The target is a DUF2750 domain-containing protein from Chitinophaga.

Target sequence: MIDQEEIDNLLAASALDRVEYCIEQIVEAAQVWVLGTESGFTMFTQDEQGVFPVWPYAEFAELLRTGEEKPEAIALERFLQHYLPHFKEQGYKIAIMPLPTGKGVVVSTHDFAEYIQVAQEADDAF

Starting nanobody, numbered sequentially along the chain: QVQLVESVGGLVQPGDSLRLSCAASGPAERIYNMAWFRQVPGKEREFVSHIFFESIAVYADSVEGRFTISRDSAKRTVYLQMNTLAPEDTAAYYCAARLGRRPLSSNPEDFDSWGQGTLVTVSS

The predicted pose of the binder on its target:
Amino acid sequence: MIDQEEIDNLLAASALDRVEYCIEQIVEAAQVWVLGTESGFTMFTQDEQGVFPVWPYAEFAELLRTGEEKPEAIALERFLQHYLPHFKEQGYKIAIMPLPTGKGVVVSTHDFAEYIQVAQEADDAF
Amino acid sequence: QVQLVESVGGLVQPGDSLRLSCAASGPAERIYNMAWFRQVPGKEREFVSHIFFESIAVYADSVEGRFTISRDSAKRTVYLQMNTLAPEDTAAYYCAARLGRRPLSSNPEDFDSWGQGTLVTVSS
Repeated sequence: MIDQEEIDNLLAASALDRVEYCIEQIVEAAQVWVLGTESGFTMFTQDEQGVFPVWPYAEFAELLRTGEEKPEAIALERFLQHYLPHFKEQGYKIAIMPLPTGKGVVVSTHDFAEYIQVAQEADDAF
Repeated sequence: QVQLVESVGGLVQPGDSLRLSCAASGPAERIYNMAWFRQVPGKEREFVSHIFFESIAVYADSVEGRFTISRDSAKRTVYLQMNTLAPEDTAAYYCAARLGRRPLSSNPEDFDSWGQGTLVTVSS
């Protein structure tokens, strides 16, 4: 759970800071937040590209909720092993931490997985 | 040791475009992180853009929407396409590489290798 001061800081943060924060927190918590519905997950379109948005905490996902969808947590390992291959097959990319103040950085599913691994390795190294 | 060589910059008019390149040579099997910084004399180096691997690109607020970073992994080259140039973009531009499998950074101290710099002048 995060407080409003942290939310406000990230709303004002640069794209680099949002990417680093999002990935770091996803790795630390070993989970990814998404917006879910009864029938699946919310997808966005950016520049004619279907993108799947991800967040580090429910509170950030909630900022972009517009209807009956709700924040849902997915275990990171399950996201990487089950969801990413599905998104790749469908031609989707990942949008990292979109907020009302800035679009998420859009990355391939392959590069997303690579970057998660980089963050996991950095977390283990001193 | 990775060595970085920037293309020749230039003198351009406001609104013009210019494309910089930076070629990496040396032993590294894979260079995950390449970035551009710029520096006006008397000021600290300013972050411009960073690309991780092939698609994760981030930009300083002052250049987002006008500049595009890209890379050609086959030639180990990173590019900076600079559009809609303005006098405040006048600076020495440096490419940089962060070796190893390391995360994105905007901090010059996190980069292991640097080019010699190339001057871009946008007339006022």

All structures and binding outcomes described here were predicted by a model, not measured.

When the edit F to T at position 52 was introduced into the starting nanobody, which served as the baseline, predicted binding was weakened. This CDR2 phenylalanine had rested against the target's Y115 and V118, and the new design could not be placed with confidence. Small, polar threonine probably covered that hydrophobic patch poorly.

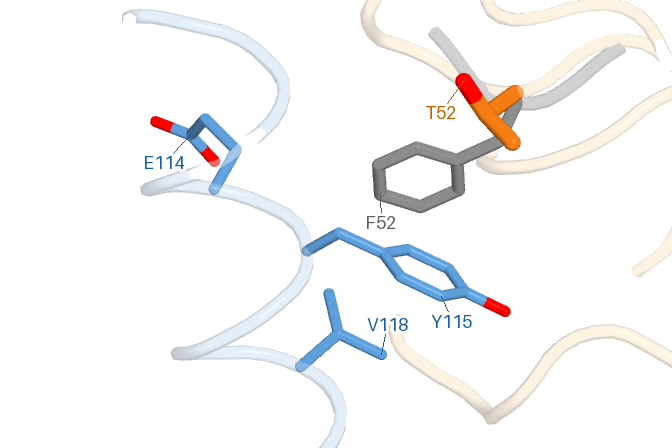
F to T at position 52, overlaid on the baseline pose near target E114, Y115 and V118, with the old side chain gray, the new one orange and target residues blue. The close-ups each come from a single predicted structure, whose polar contacts are dashed; the discussion ignores those that don't recur across predictions.

The design with P to D at position 103 was predicted to be a weaker binder than the baseline. The CDR3 proline had touched target V118, while the aspartate design had no reliable pose. A negative charge may have been unwelcome beside valine on an already acidic surface.

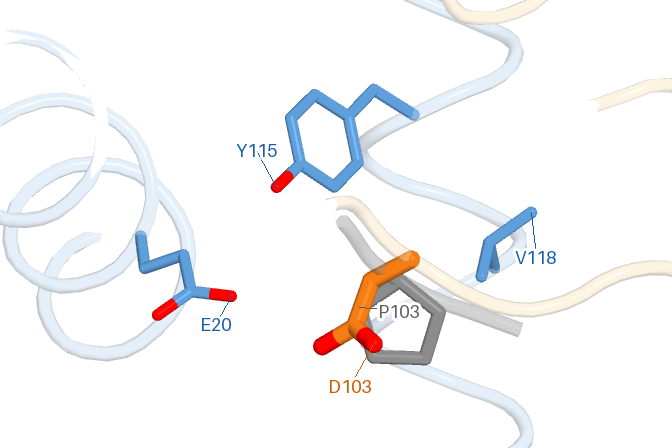
P to D at position 103, with target E20, Y115 and V118.

The model suggested that S to V at position 106 hindered recognition of the target. This CDR3 serine had only grazed target L16, and with valine the placement became uncertain. So faint a contact did not explain the loss.

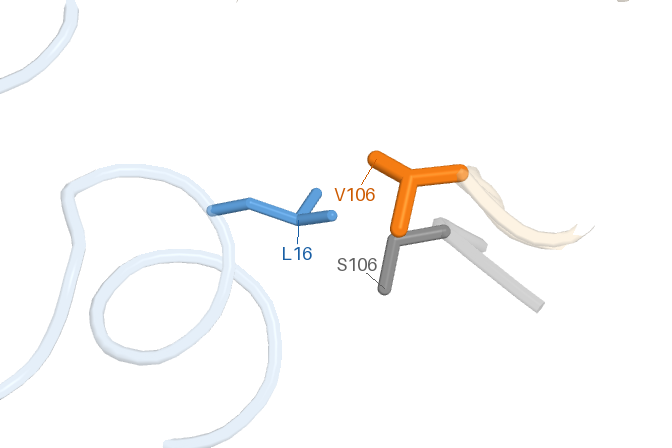
S to V at position 106, with target L16.

When introduced into the binder, S to T at position 55 improved predicted binding. The CDR2 serine had formed hydrogen bonds, including one through its backbone, with target D111. Threonine kept these, added one to the backbone of target S108, and packed against target V107. Its extra methyl group apparently supplied nonpolar contact without sacrificing the hydroxyl. This design became the baseline.

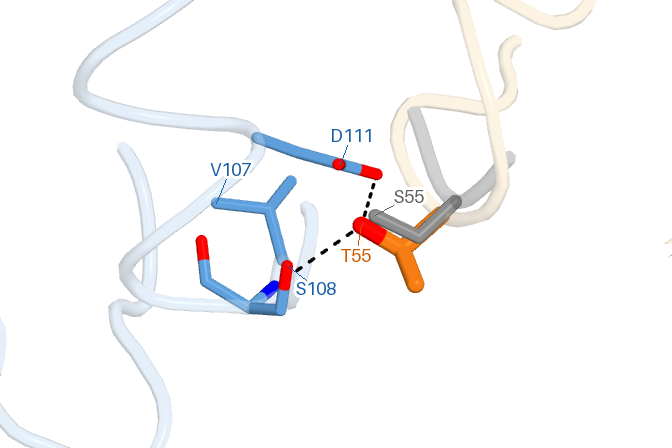
S to T at position 55, with target V107, S108 and D111.

The design with T to K at position 55 performed far worse than the baseline in the prediction. No dependable pose remained. Lysine might seem a natural partner for target D111, but its long side chain probably could not reproduce threonine's short-range hydrogen bonds.

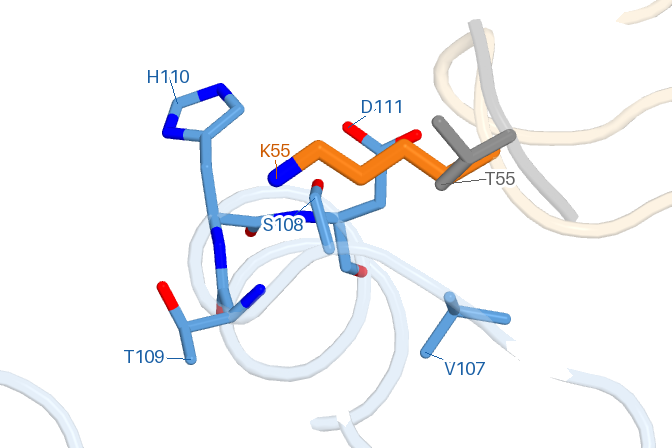
T to K at position 55, overlaid on the baseline pose near target V107, S108 and D111.

With S to G at position 106, modelled binding was greatly weakened. The model could not settle on a placement, although the serine had only brushed target L16. Since valine had also fared poorly, serine may have helped shape the CDR3 loop.

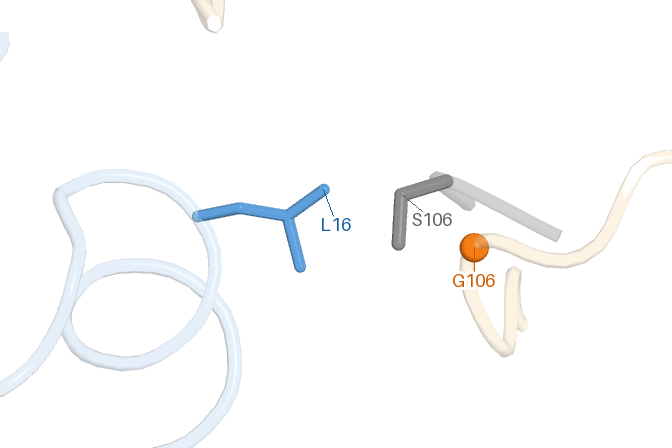
S to G at position 106, overlaid on the baseline pose near target L16.

The design combining F to Y at position 53, A to R at position 57 and L to R at position 104 was predicted to be a much weaker binder. Binder F53 had lain against target H110 and D111, A57 had skimmed target V105, and L104 had packed on target Y115 and made a backbone hydrogen bond to it. Bulky, charged arginines at two nonpolar contacts could explain the lack of a trustworthy pose, but no single edit could be blamed.

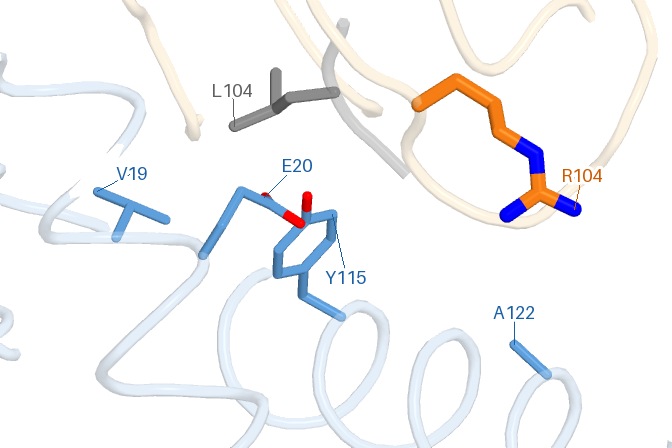
L to R at position 104, overlaid on the baseline pose near target V19, E20 and Y115.

The model suggested that T to I at position 55 severely hindered recognition. The complex was left unresolved. Isoleucine branches like threonine but is larger and has no hydroxyl to offer target S108 or D111. Taken with the serine and lysine results, this pointed to a need for a small hydroxyl side chain.

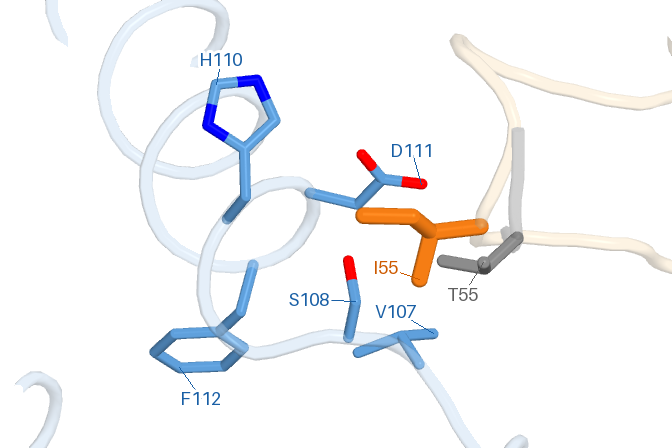
T to I at position 55, overlaid on the baseline pose near target V107, S108 and D111.

Introduced together, T to S at position 55, V to F at position 58 and R to G at position 102 sharply impaired predicted binding. The design had no convincing pose. Serine undid the earlier gain, phenylalanine may have crowded target L16 where valine had fitted, and glycine may have loosened CDR3 where arginine had just reached target V118. Their separate effects were unknown.

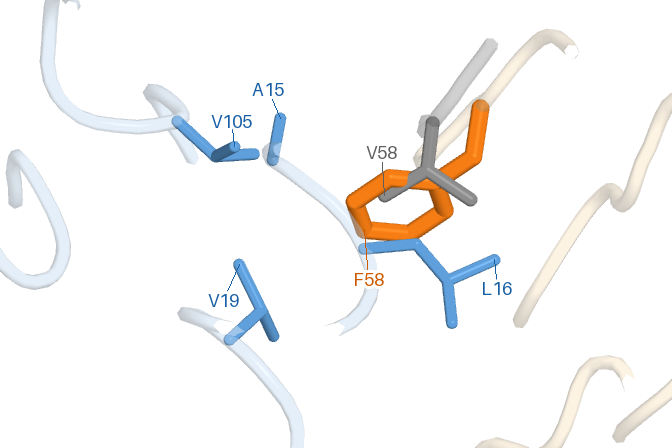
V to F at position 58, with target A15, L16, V19 and V105.

The design with F to L at position 52 performed better than the baseline in the model. Phenylalanine had contacted target E114, Y115 and V118, whereas leucine touched only Y115. However, binder F53 traded target H110 for Y115, and binder L104 gained packing on target V19 and a backbone hydrogen bond to target E20. Unlike threonine, leucine may have stayed hydrophobic enough while letting its neighbours settle. It was carried into the baseline.

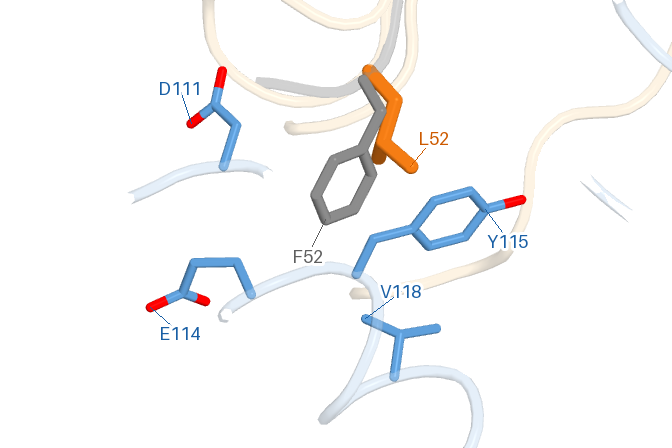
F to L at position 52, with target D111, E114, Y115 and V118.

When I to F at position 56 was introduced, predicted binding was weakened. The CDR2 isoleucine had touched target V107, D111 and Y115. The ring gave up D111 and reached further, to target V19, I96 and V105, but binder L104 lost its contacts with target L16, V19 and E20. The gain in CDR2 seemed to come at CDR3's expense.

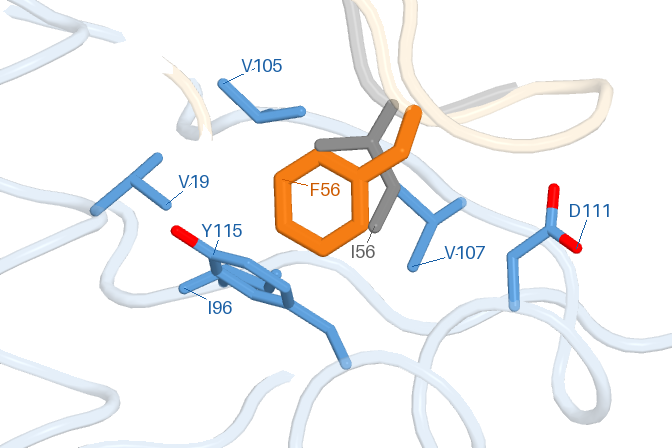
I to F at position 56, with target V19, I96, V105, V107 and Y115.

The design with Y to L at position 32 was predicted to be a far weaker binder. Its placement was uncertain, even though this CDR1 tyrosine had made no lasting contact with the target. The contacts gave no explanation, though the ring may have supported the binding loops.

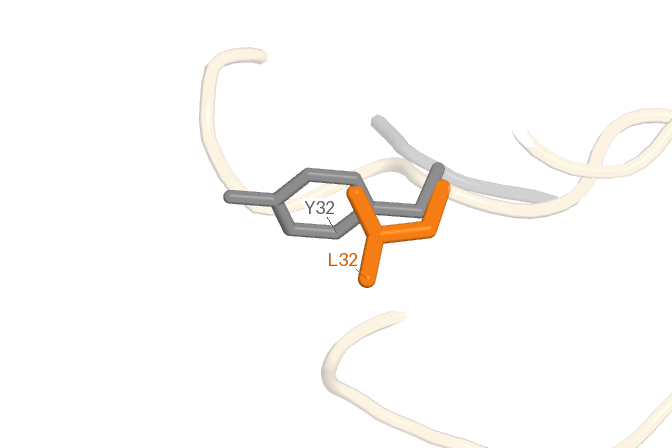
Y to L at position 32, with no target residue close enough to draw.

The model suggested that combining F to L at position 53, T to S at position 55 and P to L at position 103 strongly hindered recognition. Binder F53 had spanned target D111, E114, Y115 and V118, T55 had hydrogen-bonded to target S108 and D111, and P103 had rested on target Y115 and V118. No reliable pose emerged, perhaps because three neighbouring contacts were disturbed at once.

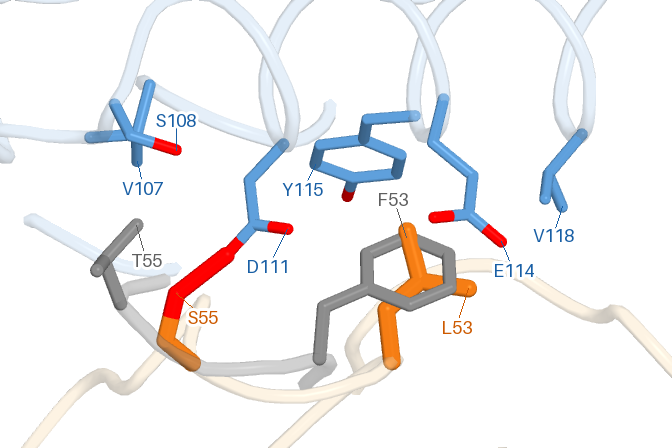
F to L at position 53 and T to S at position 55, with target V107, S108, D111, E114, Y115 and V118.

When introduced into the binder, L to P at position 104 greatly impaired modelled binding. Leucine had packed against target L16, V19 and Y115, with backbone hydrogen bonds to target E20 and Y115. Proline is shorter and lacks a backbone NH, so it probably disrupted both kinds of contact, leaving the complex poorly defined.

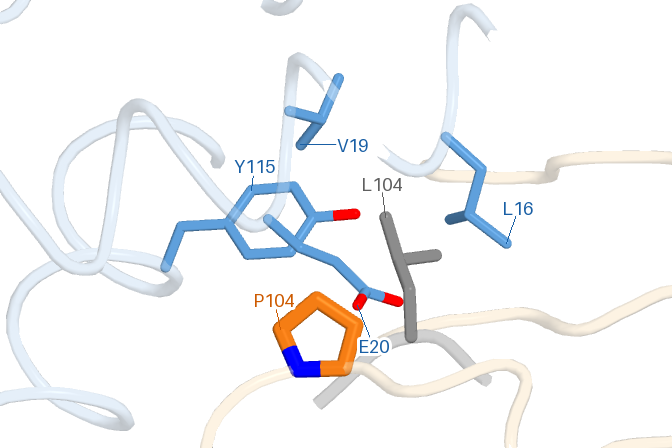
L to P at position 104, with target L16, V19, E20 and Y115.

The design with E to D at position 54, R to S at position 101 and S to R at position 105 was computed to perform far worse than the baseline. Binder E54 had bonded to target D111 through its backbone, R101 had formed salt bridges with target E114 and E121, and S105 had grazed target L16. Losing the salt bridges was a plausible reason that no firm pose was found, but the edits were not separated.

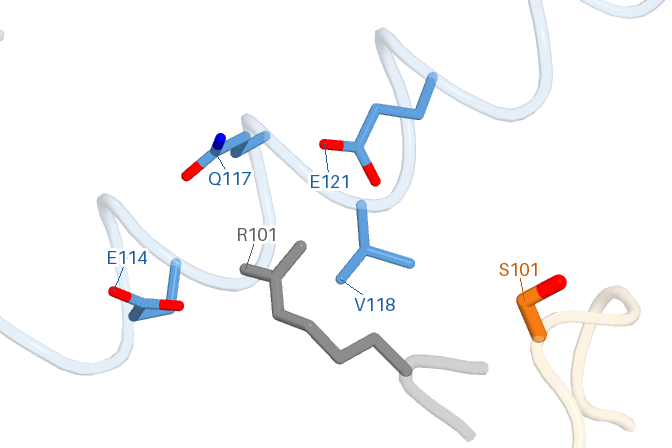
R to S at position 101, overlaid on the baseline pose near target E114, Q117, V118 and E121.

With F to G at position 53, predicted binding was greatly weakened. The model could no longer place the binder reliably. Removing the ring presumably left target D111, E114, Y115 and V118 less well covered, with only leucine beside it at binder position 52.

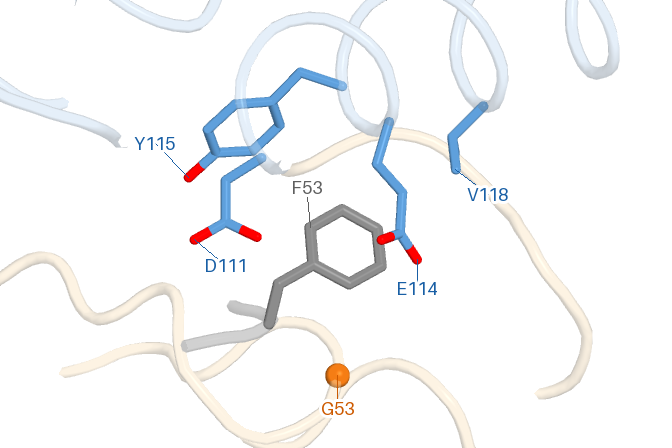
F to G at position 53, with target D111, E114, Y115 and V118.

The design with R to L at position 101 was predicted to be a much weaker binder. It too lacked a clear pose. Leucine could in principle pack on target V118 as arginine had, but could not pair with target E114 or E121, which suggested that the positive charge mattered.

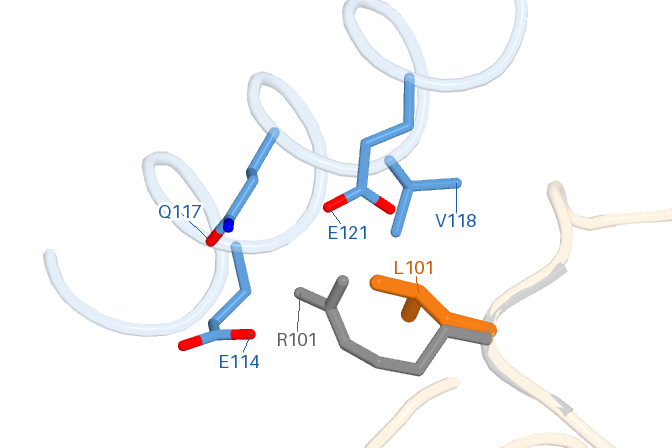
R to L at position 101, overlaid on the baseline pose near target E114, Q117, V118 and E121.

The model suggested that combining L to F at position 52, F to G at position 53 and I to F at position 56 enhanced recognition. Binder F52 covered target E114, Y115 and V118, much of the patch that F53 had occupied, while G53 only brushed target D111. Binder F56 reached target V19, I96, V105, V107 and Y115. Elsewhere, binder R30 gained a salt bridge to target E114, and T55 engaged target S108 more fully. In exchange, binder F47 lost target L16, and L104 lost target V19 and E20.

The edits at positions 53 and 56 had each been predicted to hurt alone, and restoring F52 reversed an earlier gain, so the benefit belonged to the combination. Possibly F52 made the adjacent ring dispensable, and glycine freed the loop to seat F56. All three edits were kept.

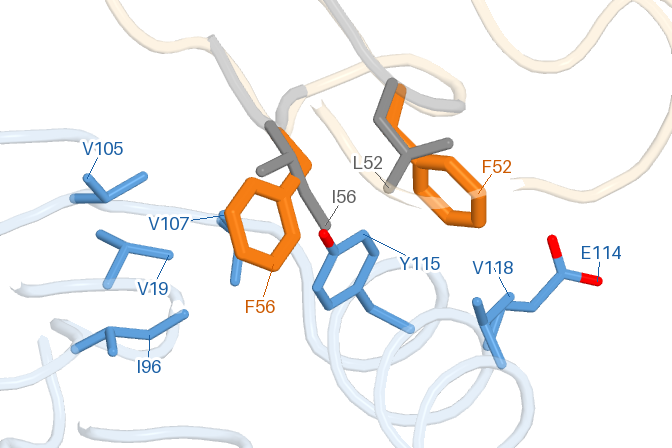
I to F at position 56 and L to F at position 52, with target V19, I96, V105, V107, E114, Y115 and V118.

That design was the best overall, with a confidently modelled interface and far better predicted binding than the start. Its net edits were F to G at position 53, S to T at position 55 and I to F at position 56.

Final sequence: QVQLVESVGGLVQPGDSLRLSCAASGPAERIYNMAWFRQVPGKEREFVSHIFGETFAVYADSVEGRFTISRDSAKRTVYLQMNTLAPEDTAAYYCAARLGRRPLSSNPEDFDSWGQGTLVTVSS

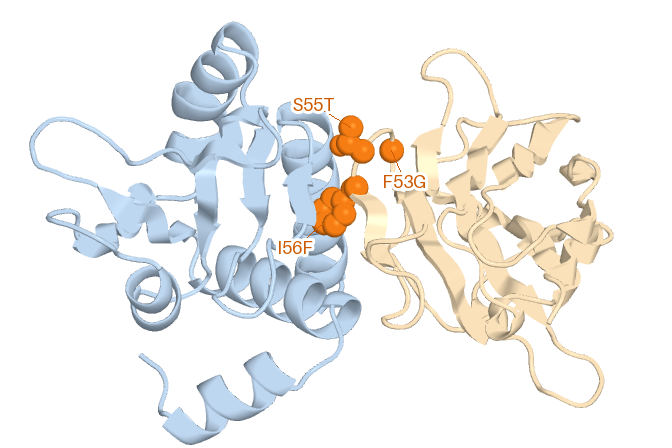
The whole final complex, with the target pale blue, the binder pale orange and side chains that differ from the start as orange spheres.

Overall, the predictions favored hydrophobic cover for target Y115 and V118, supplied by F or L at binder position 52 together with P103 and L104. Binder V58 and L104 covered target L16. An aromatic ring at binder position 56 suited the patch around target V19, I96, V105 and V107, but helped only alongside F52 and G53. The polar contacts called for a small hydroxyl side chain at binder position 55, preferably threonine, facing target S108 and D111, and for binder arginines at positions 30 and 101 facing target E114 and E121.

The predictions argued against threonine at binder position 52, larger side chains without a hydroxyl at 55, loss of charge at 101, aspartate at 103, proline at 104, and removing the ring at 53 on its own. They also favored keeping binder Y32 and S106, which mattered despite making little or no contact with the target.